Side-chain substitutions in a minibinder against a bacterial COQ10 START domain protein

The target, a bacterial coenzyme Q-binding protein COQ10 START domain-containing protein: MPDVTVEREIVGVSAERVWTIARNLLDYPKFMEQVISVEQCDIPGVAHATAWVVLFNGNELQWTEADEYFDAVHRMTFEQISGDLAEWTGSFETIESGNSVIARYSVTFDLGVPALSHILHPLGEKAIRDNCGQMLREIEARSRHEDARA

The starting minibinder, 63 residues long: MEEKLKGLTPEERRYSIEQHELLMQLGEAIGIPRSEAEEIWQGIDDPSERVVRILRFLLAAAR

Computed backbone of the complex, before any changes:
């Protein structure tokens, strides 16, 4: 299964502030243009589950995921329970690096079209990389916004 | 084409036909021969809206 890692170096903002914004999944629709909705949902046996509707160039993808938070180390994990992909599993973390913060997504995915996954894999990887990169840019922009700290 | 659609419900047929259309467009966008895109379509065993959504997502990424 393909793995994608996307990073963004954020200078001039604390790791705690970046983490606080990134972990607040329910707030994403307020500042990420592509995120239509994120709602908490109740799934038996899952402590934290969210349902997502996201637009990619006008095309909707939908899924639910289990989320786990490790606040002491600025890390969260996510795993799709149901949705448009066959596999969507990964993590987000912030890492202090001198006077900067590295925000990192790591994702393992499977599109669930096995007949031709080799042909579709590079395109799927590009799409995932682009979308994760966009989310990191929006997290940075939110972290610099004065109103977000009110 | 007709053979792959045999035995599908009306809804499944609609999704399978839409998958075919999206694959032809995707193949053009990424530069593979039409015969190869046809083979991809023949290999899809899931005549569902989910696969239609995946193909639309990929087509948008290709353009």
């Amino acid at each position: 299964m393909p793995d994608v890692t996307v990073e963004r170096e954020i200078v001039g903002v604390s790791a705690e502030r970046v983490w606080t914004i990134a972990r607040n999944l329910l707030d994403y629709p307020k500042f990420m243009e592509q995120v239509i909705s994120v709602e908490q949902c109740d799934i038996p046996g899952v402590a934290h589950a969210t349902a997502w509707v996201v637009l990619f160039n006008g095309n909707e993808l939908q899924w639910t995921e289990a989320d786990e938070y490790f606040d002491a180390v600025h890390r969260m994990t996510f795993e799709q329970i149901s949705g448009d992909l066959a596999e969507w599993t990964g993590s987000f973390e912030t890492i202090e690096s001198g006077n900067s913060v590295i925000a990192r997504y790591s994702v393992t995915f499977d599109l669930g079209v096995p007949a031709l996954s080799h042909i579709l894999h590079p395109l799927g990887e590009k799409a995932i990389r682009d979308n994760c990169g966009q989310m990191l840019r929006e997290i940075e922009a939110r972290s610099r916004h004065e109103d977000a700290r009110a | 084409m007709e053979e792959k659609l045999k035995g599908l419900t009306p809804e499944e047929r609609r999704y399978s036909i839409e998958q075919h259309e999206l694959l032809m467009q995707l193949g053009e966008a990424i530069g593979i021969p039409r015969s190869e895109a046809e083979e991809i379509w023949q290999g899809i065993d899931d005549p569902s809206e989910r696969v239609v959504r995946i193909l639309r997502f990929l087509l948008a990424a290709a353009r």

The binder's third helix makes most of the interface. It lies against a hydrophobic surface formed by target Phe56, Leu61, Leu111, Leu120, Leu123 and Ala127, with target Asn57, Asn59, Gln62 and Asp84 offering polar groups alongside. The binder's second helix and the following loop meet target Val113, Leu116 and Ile119. All the structures and binding effects here are computed, not measured. Each design makes one substitution in the working design, meaning the best sequence up to that point.

1. Binder arginine 50 goes to phenylalanine. From the third helix, the arginine rests against target Asp84 and hydrogen bonds to the backbone of Asp84, Leu111 and Gly112. Predicted binding is reduced, and the starting sequence remains the working design. The variant cannot be placed reliably, so its contacts are unknown, but a bulky six-membered ring probably fits poorly among these backbone groups.

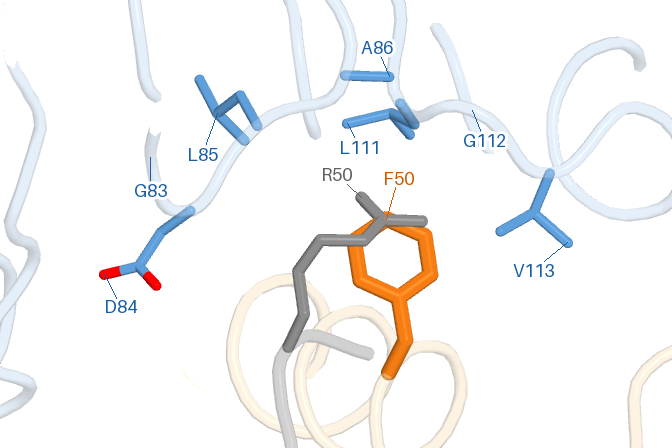
Binder arginine 50 (gray) to phenylalanine (orange), with target residues including Asp84, Leu111 and Gly112 in blue. Only one of the repeated predictions is pictured each time, with dashes for its possible hydrogen bonds; some don't hold up in repeat predictions, and the text doesn't count them.

2. Further along that helix, leucine 58, which sits against target Leu111, Leu120 and Leu123, is changed to arginine. The substitution reduces predicted binding and is dropped. No dependable pose emerges; the likely difficulty is burying a long, charged side chain among leucines.

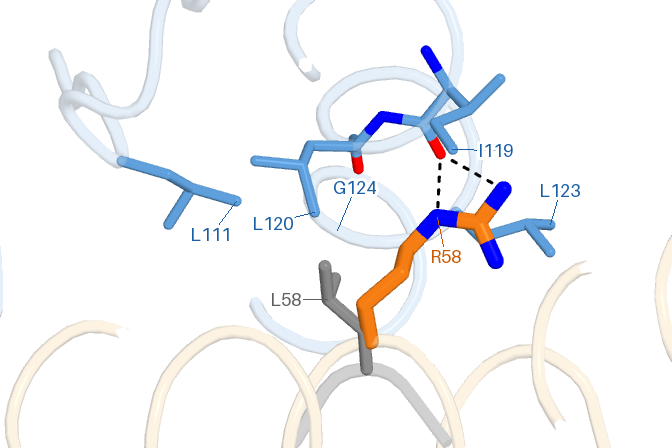
Binder leucine 58 to arginine, with target Leu111, Leu120 and Leu123.

3. In the binder's loop, isoleucine 44 touches target Val113 and is shortened to valine. Predicted binding is essentially unchanged, so the isoleucine stays. Valine reaches the same target residue, suggesting that the extra carbon contributes little.

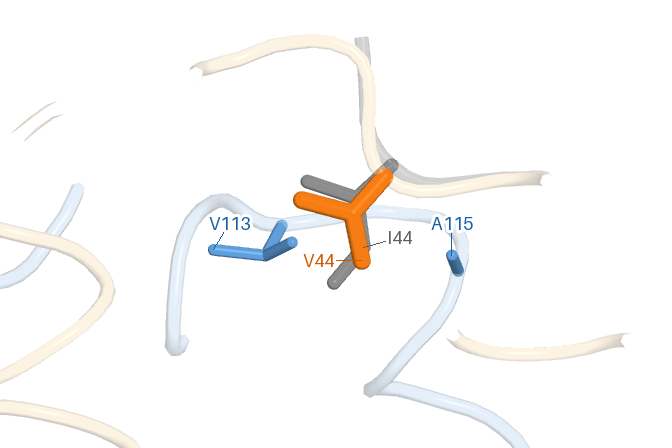
Binder isoleucine 44 to valine, beside target Val113 and Ala115.

4. Phenylalanine 57 to methionine alters a third-helix residue that contacts target Phe56, Leu61 and Ala127. Predicted binding is improved, and this becomes the working design. Methionine has the same partners, so the contacts alone do not explain the gain. Its flexible chain may settle between them more comfortably than a rigid ring.

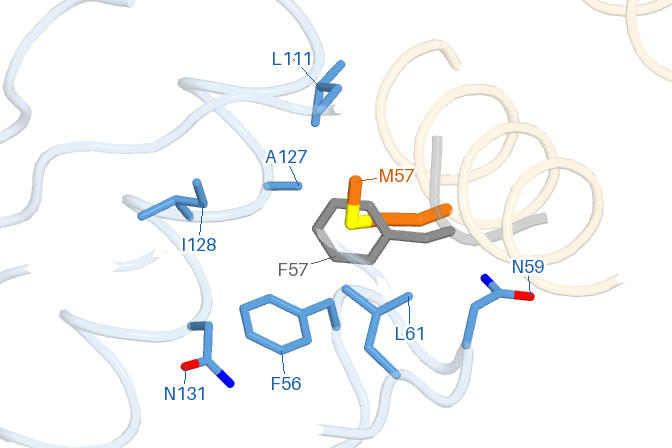
Binder phenylalanine 57 to methionine, among target Phe56, Leu61 and Ala127.

5. Third-helix isoleucine 54, now lying against target Leu85 and Leu111, is changed to serine. Predicted binding is greatly reduced, and isoleucine is retained. Serine still touches target Leu111 and hydrogen bonds to its backbone, but leaves Leu85. Although binder Ile40 picks up target Leu116, binder Arg50 loses its bonds to the Asp84 and Gly112 backbone. Removing hydrophobic bulk here seems to unsettle the neighbouring polar contacts too.

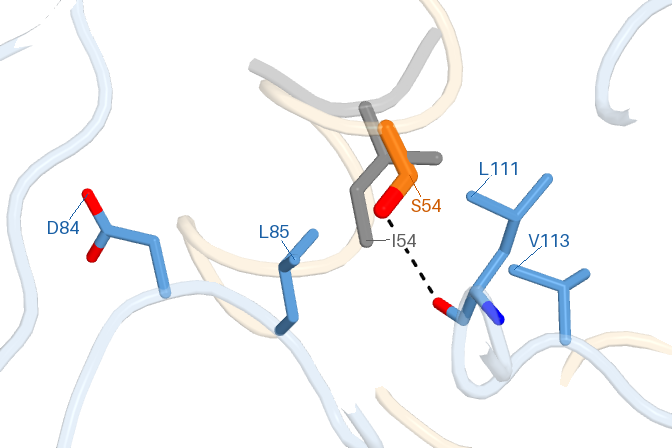
Binder isoleucine 54 to serine, with target Asp84, Leu85 and Leu111.

6. The same isoleucine 54, against target Leu85 and Leu111, goes to tryptophan. This sharply reduces predicted binding and is set aside. Tryptophan keeps both partners and bonds to the target's Asp84 backbone. Binder Ile40 gains target Leu116, and binder Arg56 trades packing against target Asn59 for a backbone hydrogen bond. Yet binder Arg50 loses the same bonds as with serine, suggesting that position 54 must be a particular size for this region to seat well.

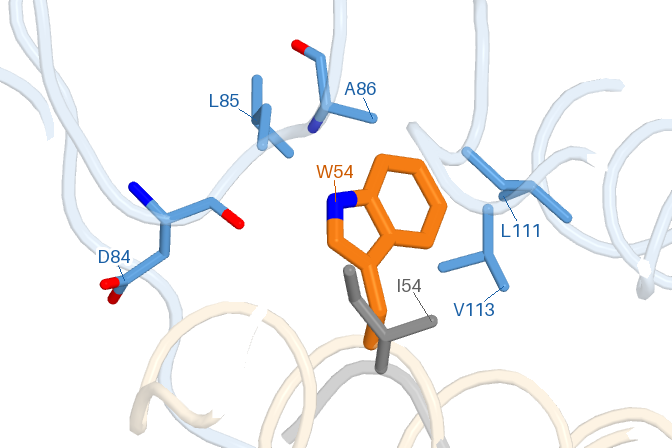
Binder isoleucine 54 to tryptophan, near target Asp84, Leu85 and Leu111.

7. Near the end of the third helix, alanine 62 touches target Leu123 and is changed to valine. With predicted binding reduced, the alanine stays. Valine finds no additional partner, and its branched side chain may crowd the contact or suit the helix less well.

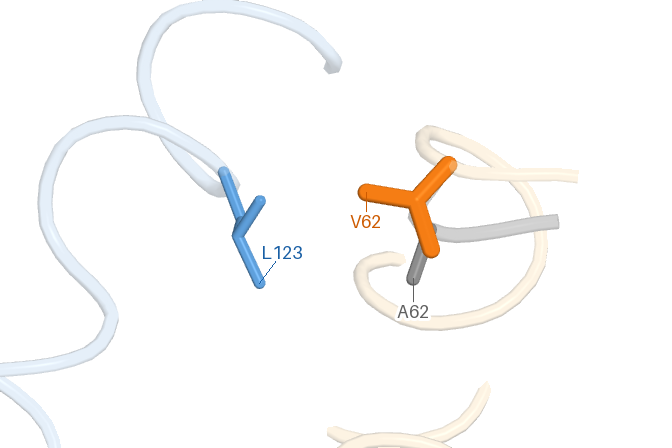
Binder alanine 62 to valine, next to target Leu123.

8. Leucine 55 to lysine replaces a third-helix side chain that leans on target Leu116. The reduction in predicted binding is large, and leucine is kept. The variant's position on the target is uncertain. A charge here may spoil hydrophobic packing, either at the interface or within the binder.

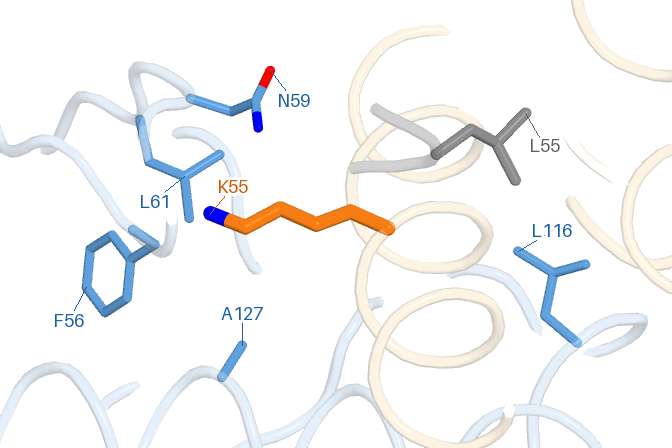
Binder leucine 55 to lysine, laid onto the earlier design's pose, with target residues including Leu116.

9. Binder arginine 50, hydrogen bonded to the backbone of target Asp84, Leu111 and Gly112, is changed to histidine. Predicted binding is about the same, and arginine remains. Histidine rests against target Asp84 without those bonds, so they appear dispensable when a compact, polar ring fills the position.

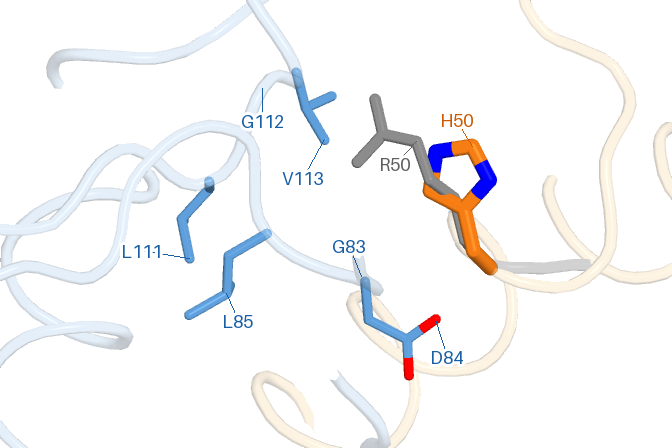
Binder arginine 50 to histidine, with target Asp84, Leu111 and Gly112.

10. Binder methionine 57, in contact with target Phe56, Leu61 and Ala127, goes to leucine. Predicted binding is reduced, so methionine carries forward. Leucine holds target Phe56 and Ala127 but loses Leu61. Taken with the phenylalanine result, this suggests that the position needs both reach and flexibility.

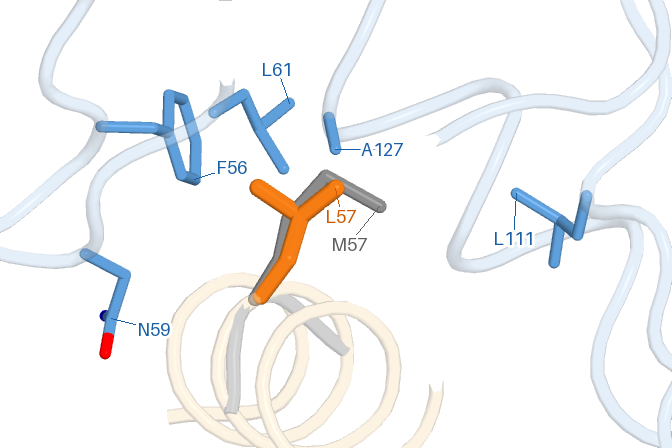
Binder methionine 57 to leucine, among target Phe56, Leu61 and Ala127.

11. On the third helix, arginine 53 lies against target Asp84 and forms a salt bridge with it; this design changes it to isoleucine. The result is reduced predicted binding, and the arginine stays. Isoleucine only grazes target Leu61 and Asp84, while binder Arg50 and Met57 lose their packing against target Asp84 and Ala127, respectively. A branched hydrophobe probably sits awkwardly at this polar spot and shifts its neighbours.

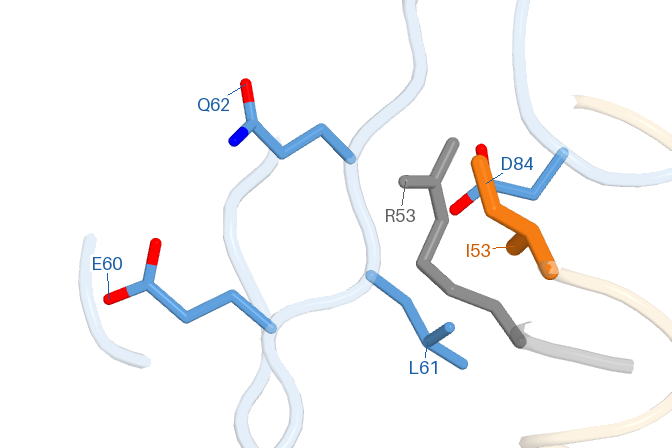
Binder arginine 53 to isoleucine, with target Leu61, Gln62 and Asp84.

12. Binder arginine 53, the salt-bridge partner of target Asp84, next goes to asparagine. This leaves predicted binding roughly unchanged, and the working design stands. Asparagine makes only glancing contact with target Asn59, Glu60, Leu61 and Asp84. The salt bridge therefore seems optional, provided the replacement is polar and leaves neighbouring contacts intact.

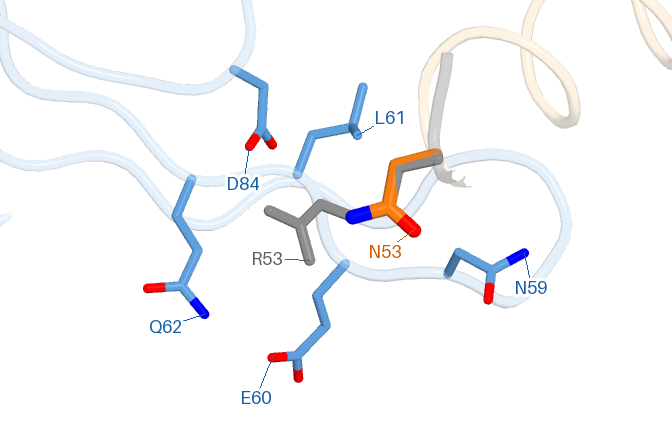
Binder arginine 53 to asparagine, near target Asn59, Glu60, Leu61 and Asp84.

13. Alanine 61 to threonine enlarges a third-helix residue that touches target Ala127. Predicted binding improves, and threonine joins the working design. It hydrogen bonds to target Asn57 and contacts Lys126 as well as Ala127. Its hydroxyl and methyl groups plausibly suit this partly polar edge, outweighing the contacts lost between binder Arg56 and target Asn59 and between binder Met57 and target Leu61.

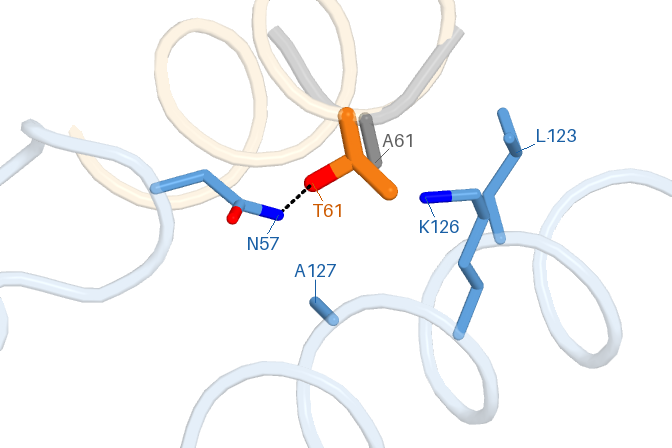
Binder alanine 61 to threonine, with target Asn57, Lys126 and Ala127.

14. Binder leucine 58, set against target Leu111, Leu120 and Leu123, is changed to alanine. The substitution improves predicted binding and is kept. Alanine only brushes target Leu120 and Leu123, but binder Ile54 gains target Val113 and Leu120, and binder Ile30 takes over from Ile40 against target Ile119. A small nonpolar side chain may let the surrounding surfaces fit more closely.

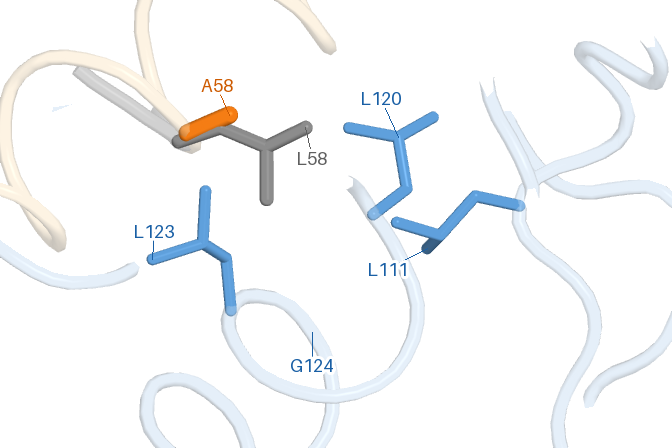
Binder leucine 58 to alanine, facing target Leu111, Leu120 and Leu123.

15. At the end of the second helix, glycine 43 lies just within reach of target Ala115 and goes to arginine. Predicted binding is strongly reduced, so glycine remains. There is no trustworthy pose to interpret. Arginine may be too large beside the target loop, or the binder may need glycine to turn out of its helix.

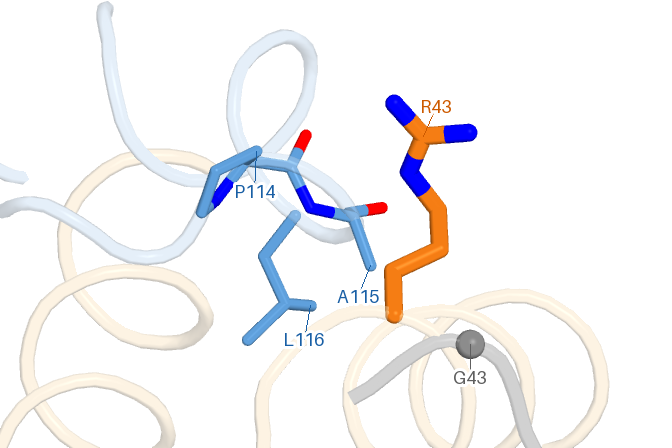
Binder glycine 43 to arginine, laid onto the earlier design's pose, with target Pro114, Ala115 and Leu116.

16. Binder arginine 50, with its bonds to the backbone of target Asp84, Leu111 and Gly112, is changed to tyrosine. Predicted binding is reduced, and arginine is retained. Tyrosine preserves all but the Gly112 bond, while contacts shift elsewhere. Binder Ile40 moves from target Ala115 and Leu116 to Ile119, binder Arg53 leaves target Gln62 for the Glu60 backbone, and binder Met57 gains target Asn59. As with phenylalanine, the large ring may be hard to accommodate.

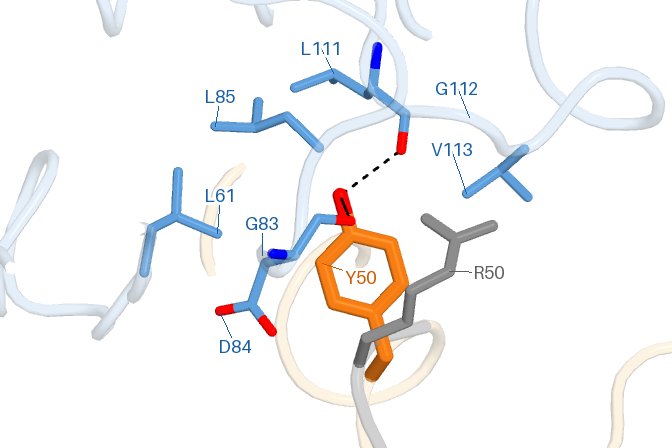
Binder arginine 50 to tyrosine, beside target Asp84, Leu111 and Gly112.

17. Isoleucine 40 to leucine reshapes a second-helix side chain that meets target Ala115 and Leu116. Predicted binding is improved, making this the working design. Leucine contacts only target Leu116, while binder Ile54 and Leu55 lose target Leu120 and Leu116, respectively. These contacts do not account for the gain; leucine's greater preference for helices may contribute.

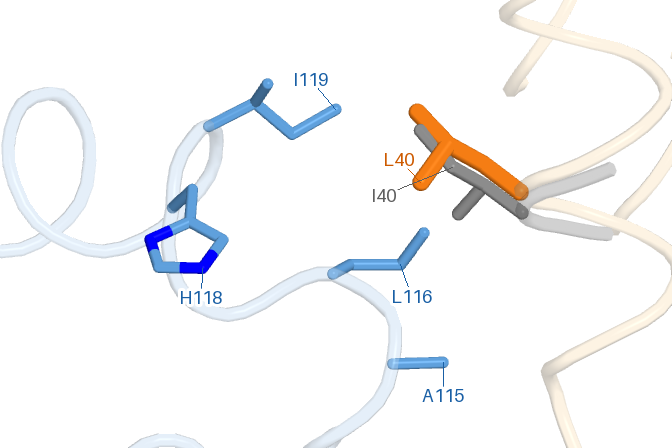
Binder isoleucine 40 to leucine, with target Ala115, Leu116 and Ile119.

18. In the binder's first helix, isoleucine 30 rests on target Ile119 and is changed to valine. Predicted binding is effectively unchanged, and isoleucine stays. Valine scarcely reaches target Ile119 and Leu123, binder Arg53 gains packing against target Asp84, and binder Ile54 loses target Val113. The contact from position 30 appears to be a minor one.

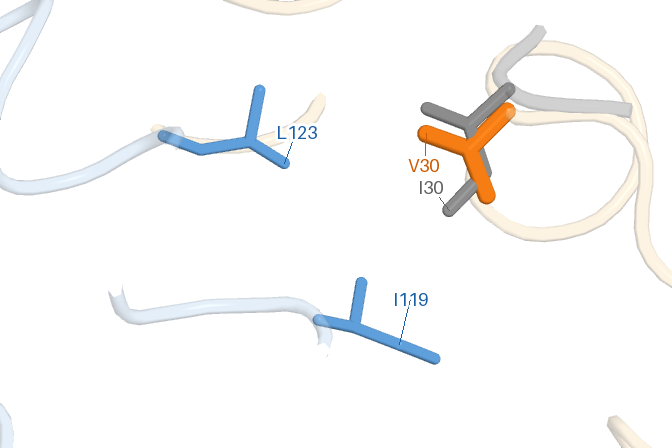
Binder isoleucine 30 to valine, near target Ile119 and Leu123.

The best overall is design 17, which combines phenylalanine 57 to methionine, alanine 61 to threonine, leucine 58 to alanine and isoleucine 40 to leucine. Its predicted binding is greatly improved over the start, and its interface is modelled with confidence.

Its sequence: MEEKLKGLTPEERRYSIEQHELLMQLGEAIGIPRSEAEELWQGIDDPSERVVRILRMALATAR

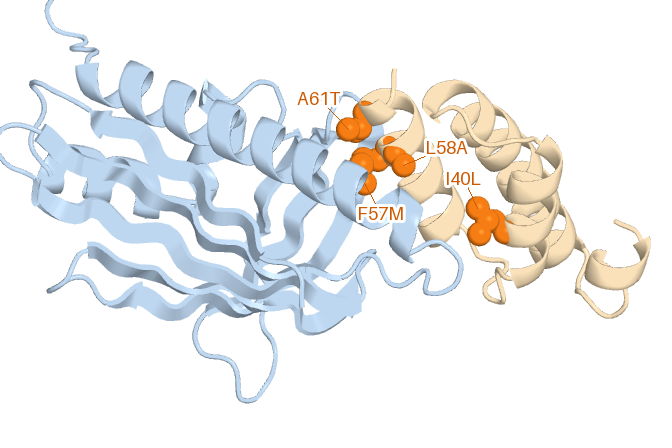
The whole final complex, with the target pale blue, the binder pale orange and the side chains that differ from the start as orange spheres.

Against this target, the predictions favor a third helix whose side chains are closely matched in size to the hydrophobic surface. That means isoleucine at binder position 54, against target Leu111 and Val113, and flexible methionine at 57, against target Phe56, Leu111 and Ala127. Alanines at 58 and 62 suit target Leu123, and threonine at 61 adds a hydrogen bond to target Asn57. On the polar side, near target Asp84, arginine or histidine serves at binder position 50, and arginine or asparagine at 53. Outside that helix, the predictions favor leucine at 40 against target Leu116 and glycine at 43, while binder positions 30 and 44 accept either isoleucine or valine.

The largest predicted penalties come from serine or tryptophan at binder position 54, lysine at 55 and arginine at 43. Also disfavored are six-membered aromatic rings at 50, isoleucine at 53, leucine at 57, arginine at 58 and valine at 62. Across these designs, side-chain size and shape appear to be a better guide to predicted binding than added contacts alone.